Substitutions in a minibinder against NAD(+)--rifampin ADP-ribosyltransferase

The starting design was a 79-residue minibinder that sat with one strand and three helices against bacterial NAD(+)--rifampin ADP-ribosyltransferase. All structures and binding effects described here were computed, not measured.

Target sequence: MTSSRAPRPGPRSRKHTTTNWPISLRQTPSEEALLYAKDVPAGTVFYHGTKADLEVGDLIAPGFGSNFVERGLKHVYFTATLEAATWGAELARGEGRSRIYIVEPTGPFDDDPNLTDKKFPGNMTASYRSVDPLRITGEIEDWEGHPPERLKEMKDNLARMKQDGSDTIIED

Starting binder sequence: MPRVYIAGGAGDPEDPLERAAFSVAFFLATAPGYTPEQKALFERLYREARAEAPPDITEDEYDRMMDEVQRRFRERLAQ

In silico complex, binder last:
Amino acid sequence: MTSSRAPRPGPRSRKHTTTNWPISLRQTPSEEALLYAKDVPAGTVFYHGTKADLEVGDLIAPGFGSNFVERGLKHVYFTATLEAATWGAELARGEGRSRIYIVEPTGPFDDDPNLTDKKFPGNMTASYRSVDPLRITGEIEDWEGHPPERLKEMKDNLARMKQDGSDTIIED
Amino acid sequence: MPRVYIAGGAGDPEDPLERAAFSVAFFLATAPGYTPEQKALFERLYREARAEAPPDITEDEYDRMMDEVQRRFRERLAQ
Repeated sequence: MTSSRAPRPGPRSRKHTTTNWPISLRQTPSEEALLYAKDVPAGTVFYHGTKADLEVGDLIAPGFGSNFVERGLKHVYFTATLEAATWGAELARGEGRSRIYIVEPTGPFDDDPNLTDKKFPGNMTASYRSVDPLRITGEIEDWEGHPPERLKEMKDNLARMKQDGSDTIIED
Repeated sequence: MPRVYIAGGAGDPEDPLERAAFSVAFFLATAPGYTPEQKALFERLYREARAEAPPDITEDEYDRMMDEVQRRFRERLAQ
């Protein structure tokens, strides 16, 4: 007789959440920092988080700015970590459900300069960009978003970083 | 059936300070390899630089601001 000491009752919860997903994809450790584009191994899986409703075979293409103000609109961004893709999906503008697609770049790519040594040390999130489209090759359907309190912290951080500093107050 | 979707960023792509805010918040939440104290240092250096940023910062001014934040961060980590 095995005493079940730790588990809470109800392993067959039929609620809307699924907790025991198989690990069908090779997970990349989120603690692995400094994965520069030049060092990405062959066979690396890439992700793109969005609220757009897309299908395998679709392309995610860079936009363009008519007045050359938007450098980001001329690139598409993707990452080798599910954690960064989860943030991308949860923070994407637009309506609809957050989604994480598996993508492959259709051309050369570089480090995301907003998350690398140009702006920040290293390439902490394995984030990259390309001027060529991404092709959707699959979707991660059983991902779980960040806990609500962590998502709130990120959104609060964003709001705080957008403030111009004349406002305040933190401590001296 | 293959569609071409035009990607948009998470922040306002025309405002360098909003892109900076997103990038810093994303770094603080996701970057491995830094202690909480090192991340707090980076945030403080960013906020000090942001408070001195000119009104209507341009892309070039944003790049210089963040280069200086990075330089000061590396100097303080070396201490």

The binder's strand paired with the backbone of target L59 and A61. Helix 1 laid a hydrophobic face across target W87, L115, F120 and L158, helix 2 hydrogen-bonded to the target backbone from R160 to K162, and helix 3 reached target K118 and K119.

For the A10K+E18R design, predicted binding deteriorated, so the start remained the incumbent. Binder K10 only brushed the target, while R18 traded packing on target K162 for target Y77 and I170 and a salt bridge to D112. The binder shifted and lost packing elsewhere, on target W87 and M161, which may have outweighed the new bridge. Neither substitution could be blamed alone.

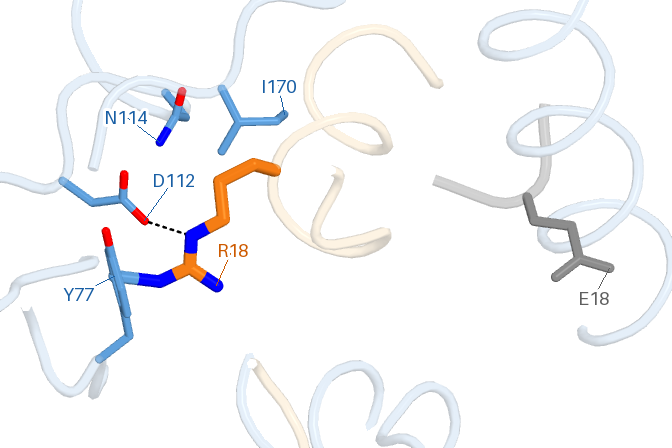
E18R, with the old binder laid onto the new pose, shows the old side chain in gray, the new in orange and target Y77, D112, N114 and I170 in blue. The close-ups each come from a single predicted structure, whose polar contacts are dashed; a bond that most other predictions lack is treated as absent in the text.

The computed effect of M1K on binding was about neutral, and it was not kept. Neither residue held a steady contact with the target. The pose moved, and a gain on target N114 came with losses along binder helix 1.

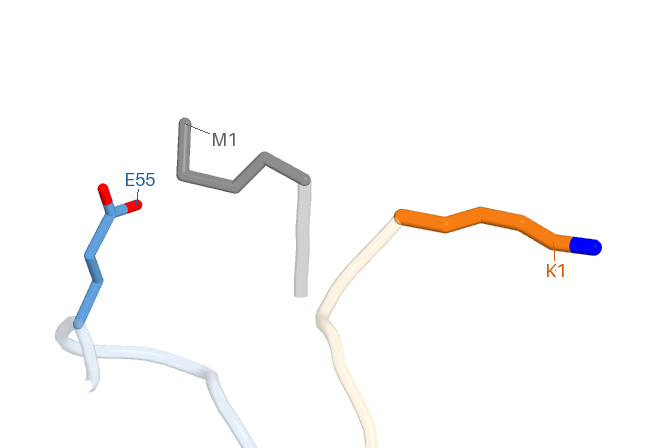
M1K is shown with target E55.

Modelled binding after P13A+Y34E deteriorated sharply, and the pair was dropped. Binder P13 had grazed target V69 and L73, and binder Y34 had rested on target M124. The variant could not be placed reliably, so its contacts offered no explanation.

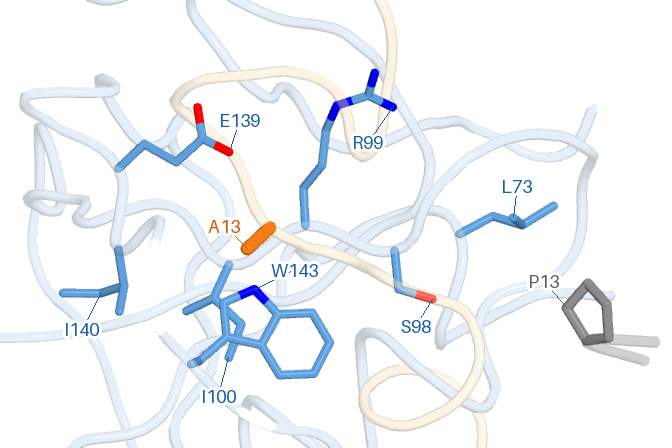
P13A is laid onto the earlier pose, with target residues including L73, R99 and W143.

For E14A+S23I, predicted binding improved greatly, and this design became the incumbent. Binder S23 had scarcely reached target N114 and L115, whereas the larger, nonpolar isoleucine packed against both. Binder E14 had skimmed target V69, and A14 now lay against target R93. In the shifted pose, the backbones of binder G8 and G11 hydrogen-bonded to that arginine, and binder D12 bonded to target H48, although some helix 1 packing was lost. Better filling and a reseated loop plausibly both helped, but their shares could not be separated.

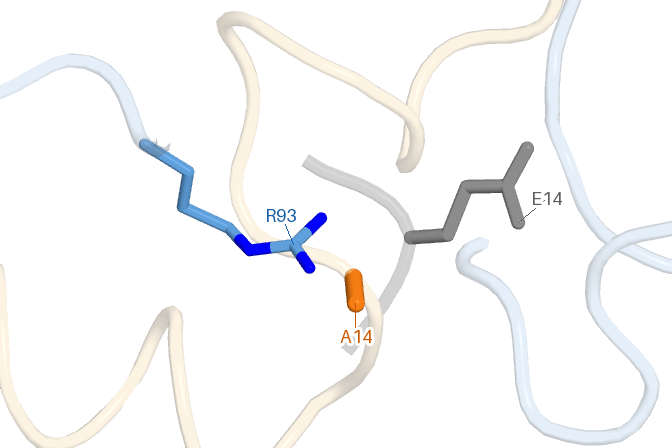
E14A is shown with target R93, the old binder laid onto the new pose.

The computed effect of E59Y was strongly unfavorable. The binder's glutamate had formed a salt bridge with target R129 and hydrogen bonds to target K74, H75 and Y77. Tyrosine preserved the packing, but of those polar partners it bonded only to H75, and nearby binder D63 lost its hold on target N114 and R129. The site appeared to need a compact carboxylate, which a neutral ring could not imitate.

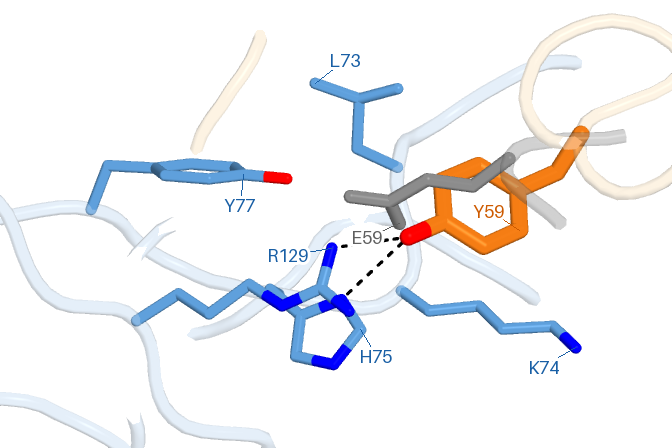
E59Y is shown with target L73, K74, H75, Y77 and R129.

Modelled binding after A7E fell far below the incumbent's. The glutamate kept alanine's backbone bond to target A61 and added a hydrogen bond to target H48. However, the pose shifted, binder D12 lost that same histidine, and binder G8 let go of target R93. The new side chain seemed to win its contact at the loop's expense.

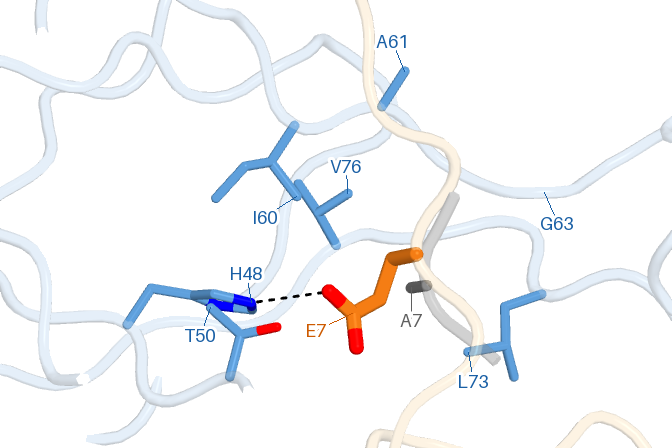
A7E is shown with target residues including H48, T50 and A61.

For R47D, binding was predicted to deteriorate severely. The binder's arginine had packed against target R160 and hydrogen-bonded to its backbone, despite their like charges. Aspartate might look like the better partner, yet it was perhaps too short to reach that backbone. With no dependable pose for the variant, this remained a guess.

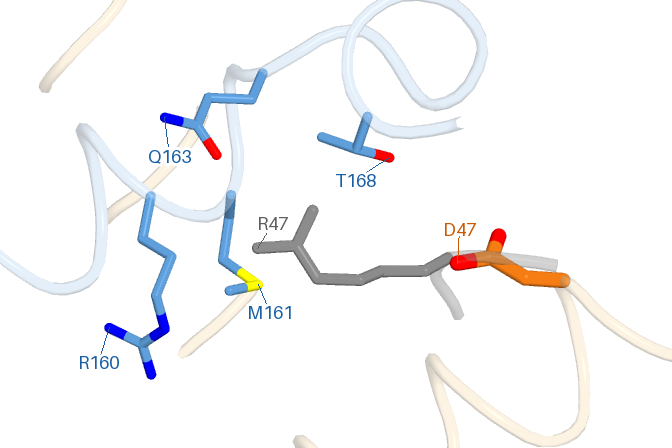
R47D is laid onto the earlier pose, with target R160, M161, Q163 and T168.

The expected effect of D12L on binding was a large loss. Binder D12 had hydrogen-bonded to target H48 and, through its backbone, to target R93. In a shifted pose, leucine settled instead against target Y77, N114 and L115, and binder G8 and G11 lost their bonds to target R93. The aspartate probably served as a polar anchor for the loop.

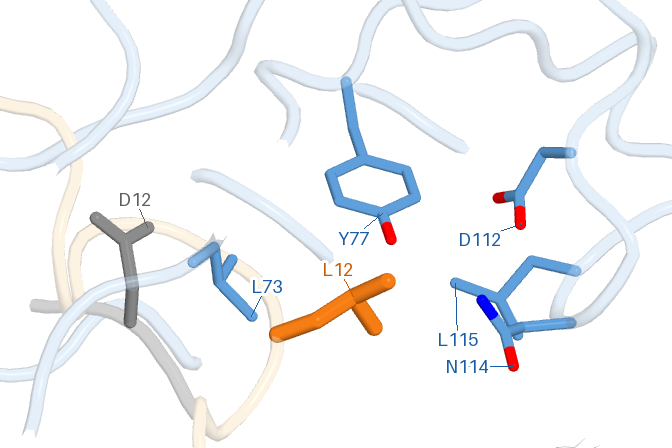
D12L is shown with target Y77, N114 and L115, the old binder laid onto the new pose.

Computed binding after I6Y was much poorer. Binder I6 had only skimmed the target loop beyond the paired strand, while tyrosine pressed against target A61 and G63. Other contacts appeared too, but binder Y5 came off target I60, and binder G8 and G11 lost their bonds to target R93. Making room for the ring apparently disturbed more valuable interactions.

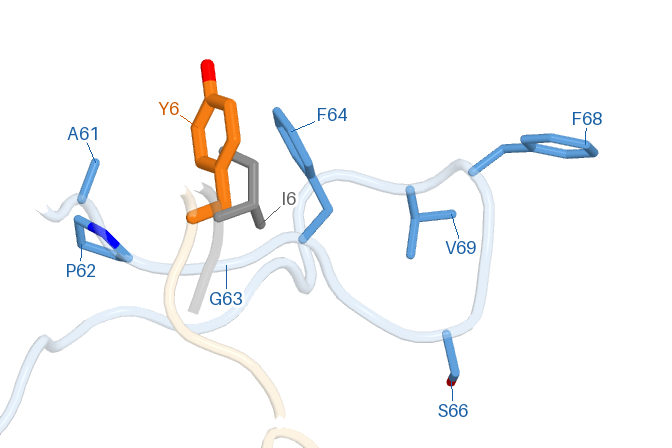
I6Y is shown with target residues including A61, G63 and F68.

For Y5R+G11D, predicted binding dropped steeply. Arginine maintained the strand pairing and the contact with target L54, but gave up tyrosine's packing on target A52 and I60. Binder D11 made no lasting contact where glycine had bonded to target R93, and the neighboring bonds from binder G8 and D12 went too. Poorer hydrophobic packing, a loop that needed glycine's flexibility, or both could have been responsible.

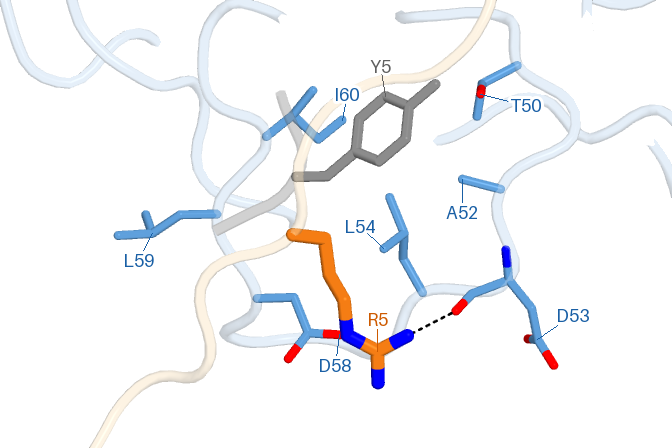
Y5R is shown with target residues including A52, L54 and I60.

The modelled effect of I6L was essentially nil, leaving E14A+S23I as the incumbent. Like isoleucine, leucine made only glancing contact around target A61 and G63. Taken with the tyrosine result, this suggested that the position accepted an aliphatic side chain of the same size more readily than a bulky ring.

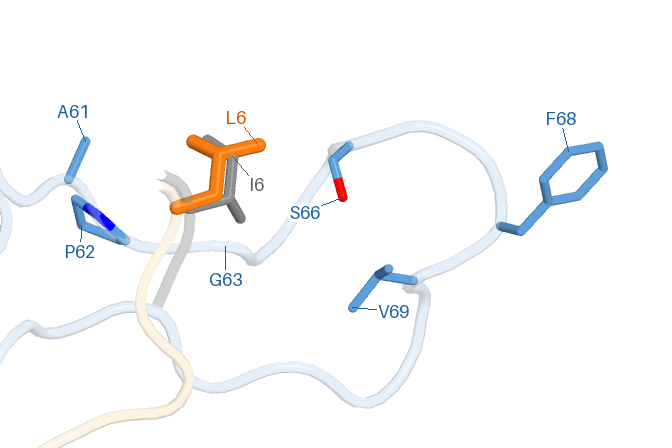
I6L is shown with target A61, P62, G63, S66, F68 and V69.

Predicted binding after A7D deteriorated greatly. Aspartate behaved much as glutamate had, keeping the backbone bond to target A61 and reaching target H48, while binder G8 and G11 lost their bonds to target R93. Since acids of both lengths fared badly, the loop probably depended on a small, uncharged residue here.

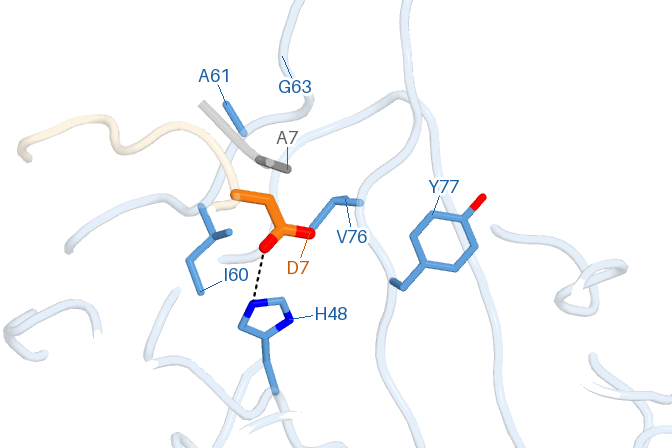
A7D is shown with target residues including H48, I60 and A61.

For Y62M, computed binding improved, and the substitution joined E14A+S23I in the incumbent. The binder's tyrosine had packed against target N114 and hydrogen-bonded to it, whereas methionine hardly touched it. The contacts did not explain the gain, though a slimmer, flexible side chain may have sat more comfortably there.

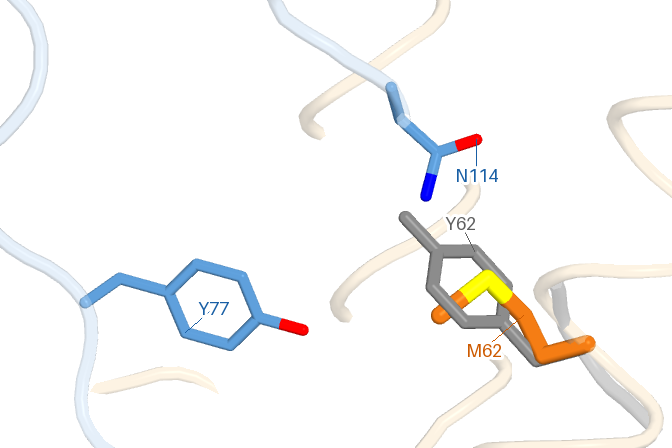
Y62M is shown with target Y77 and N114.

The predicted effect of R3F+P13V was roughly neutral, and the pair was not carried forward. Binder F3 lost arginine's salt bridge to target D58 and its bond to target D53, but kept the strand's backbone bonds and added packing on target L54. Binder V13 stayed as peripheral as the proline. New contacts elsewhere, with target R71 and R93, may have helped offset the losses.

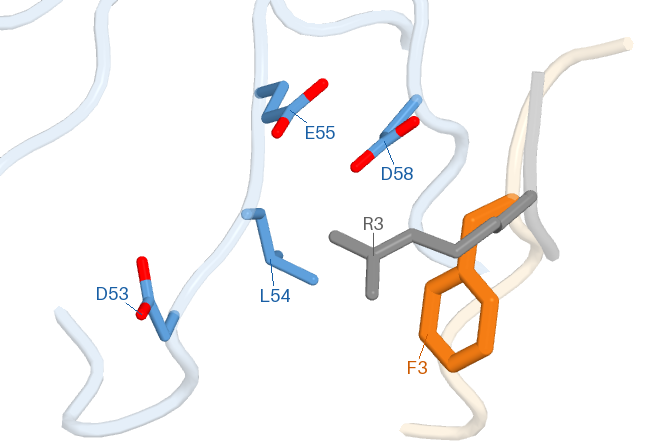
R3F is shown with target D53, L54, E55 and D58.

Modelled binding after A31S+R74E remained comparable, so the incumbent stood. Binder position 31 went from no stable contact to brushing target F120 and N123, and binder position 74 engaged nothing steadily with either charge. Both presumably lay too far to the margin to matter much.

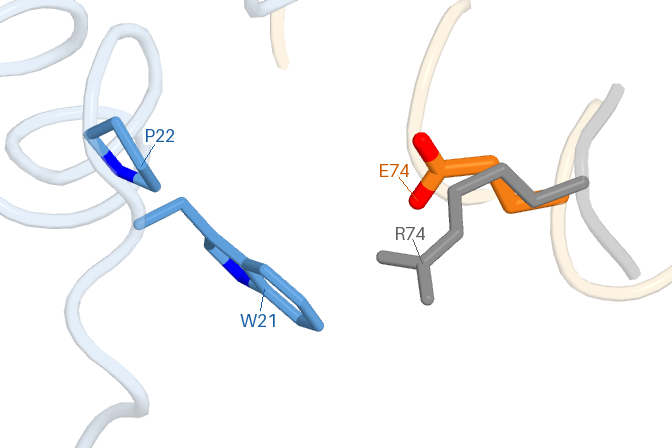
R74E is shown with target W21 and P22.

The best design overall was E14A+S23I+Y62M, which had a confidently modelled interface and was predicted to bind far better than the start.

Final binder sequence: MPRVYIAGGAGDPADPLERAAFIVAFFLATAPGYTPEQKALFERLYREARAEAPPDITEDEMDRMMDEVQRRFRERLAQ

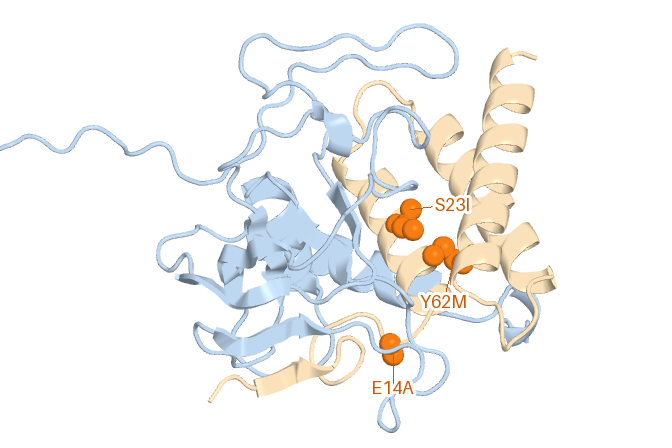
The whole final complex is shown with the target in pale blue, the binder in pale orange and the side chains that differ from the start as orange spheres.

Against this target, the predictions favored a binder strand paired with target L59 and A61, with binder Y5 covering the adjacent nonpolar patch, a medium aliphatic residue at position 6 and alanine at 7. They favored a glycine-rich loop after it, offering the backbones of binder G8, G9 and G11 to target R93 and an aspartate at 12 to target H48. On helix 1, the preferred design set aromatic F22, F26 and F27 against the target surface around W87, L91, L115 and F120, and it carried isoleucine at 23, which was assessed only together with the loop alanine at 14.

On the other helices, the predictions favored arginine over aspartate at binder position 47, reaching the backbone of target R160, and glutamate at 59, joined by binder D63 at target R129. Methionine was preferred to tyrosine at binder position 62, while positions 1, 31 and 74 tolerated the changes tried. The binder substitutions to avoid were acids at 7 or 47, tyrosine at 6 or 59, and leucine at 12. Several of these made attractive new contacts, but predicted binding fell sharply whenever the loop lost its backbone hold on target R93.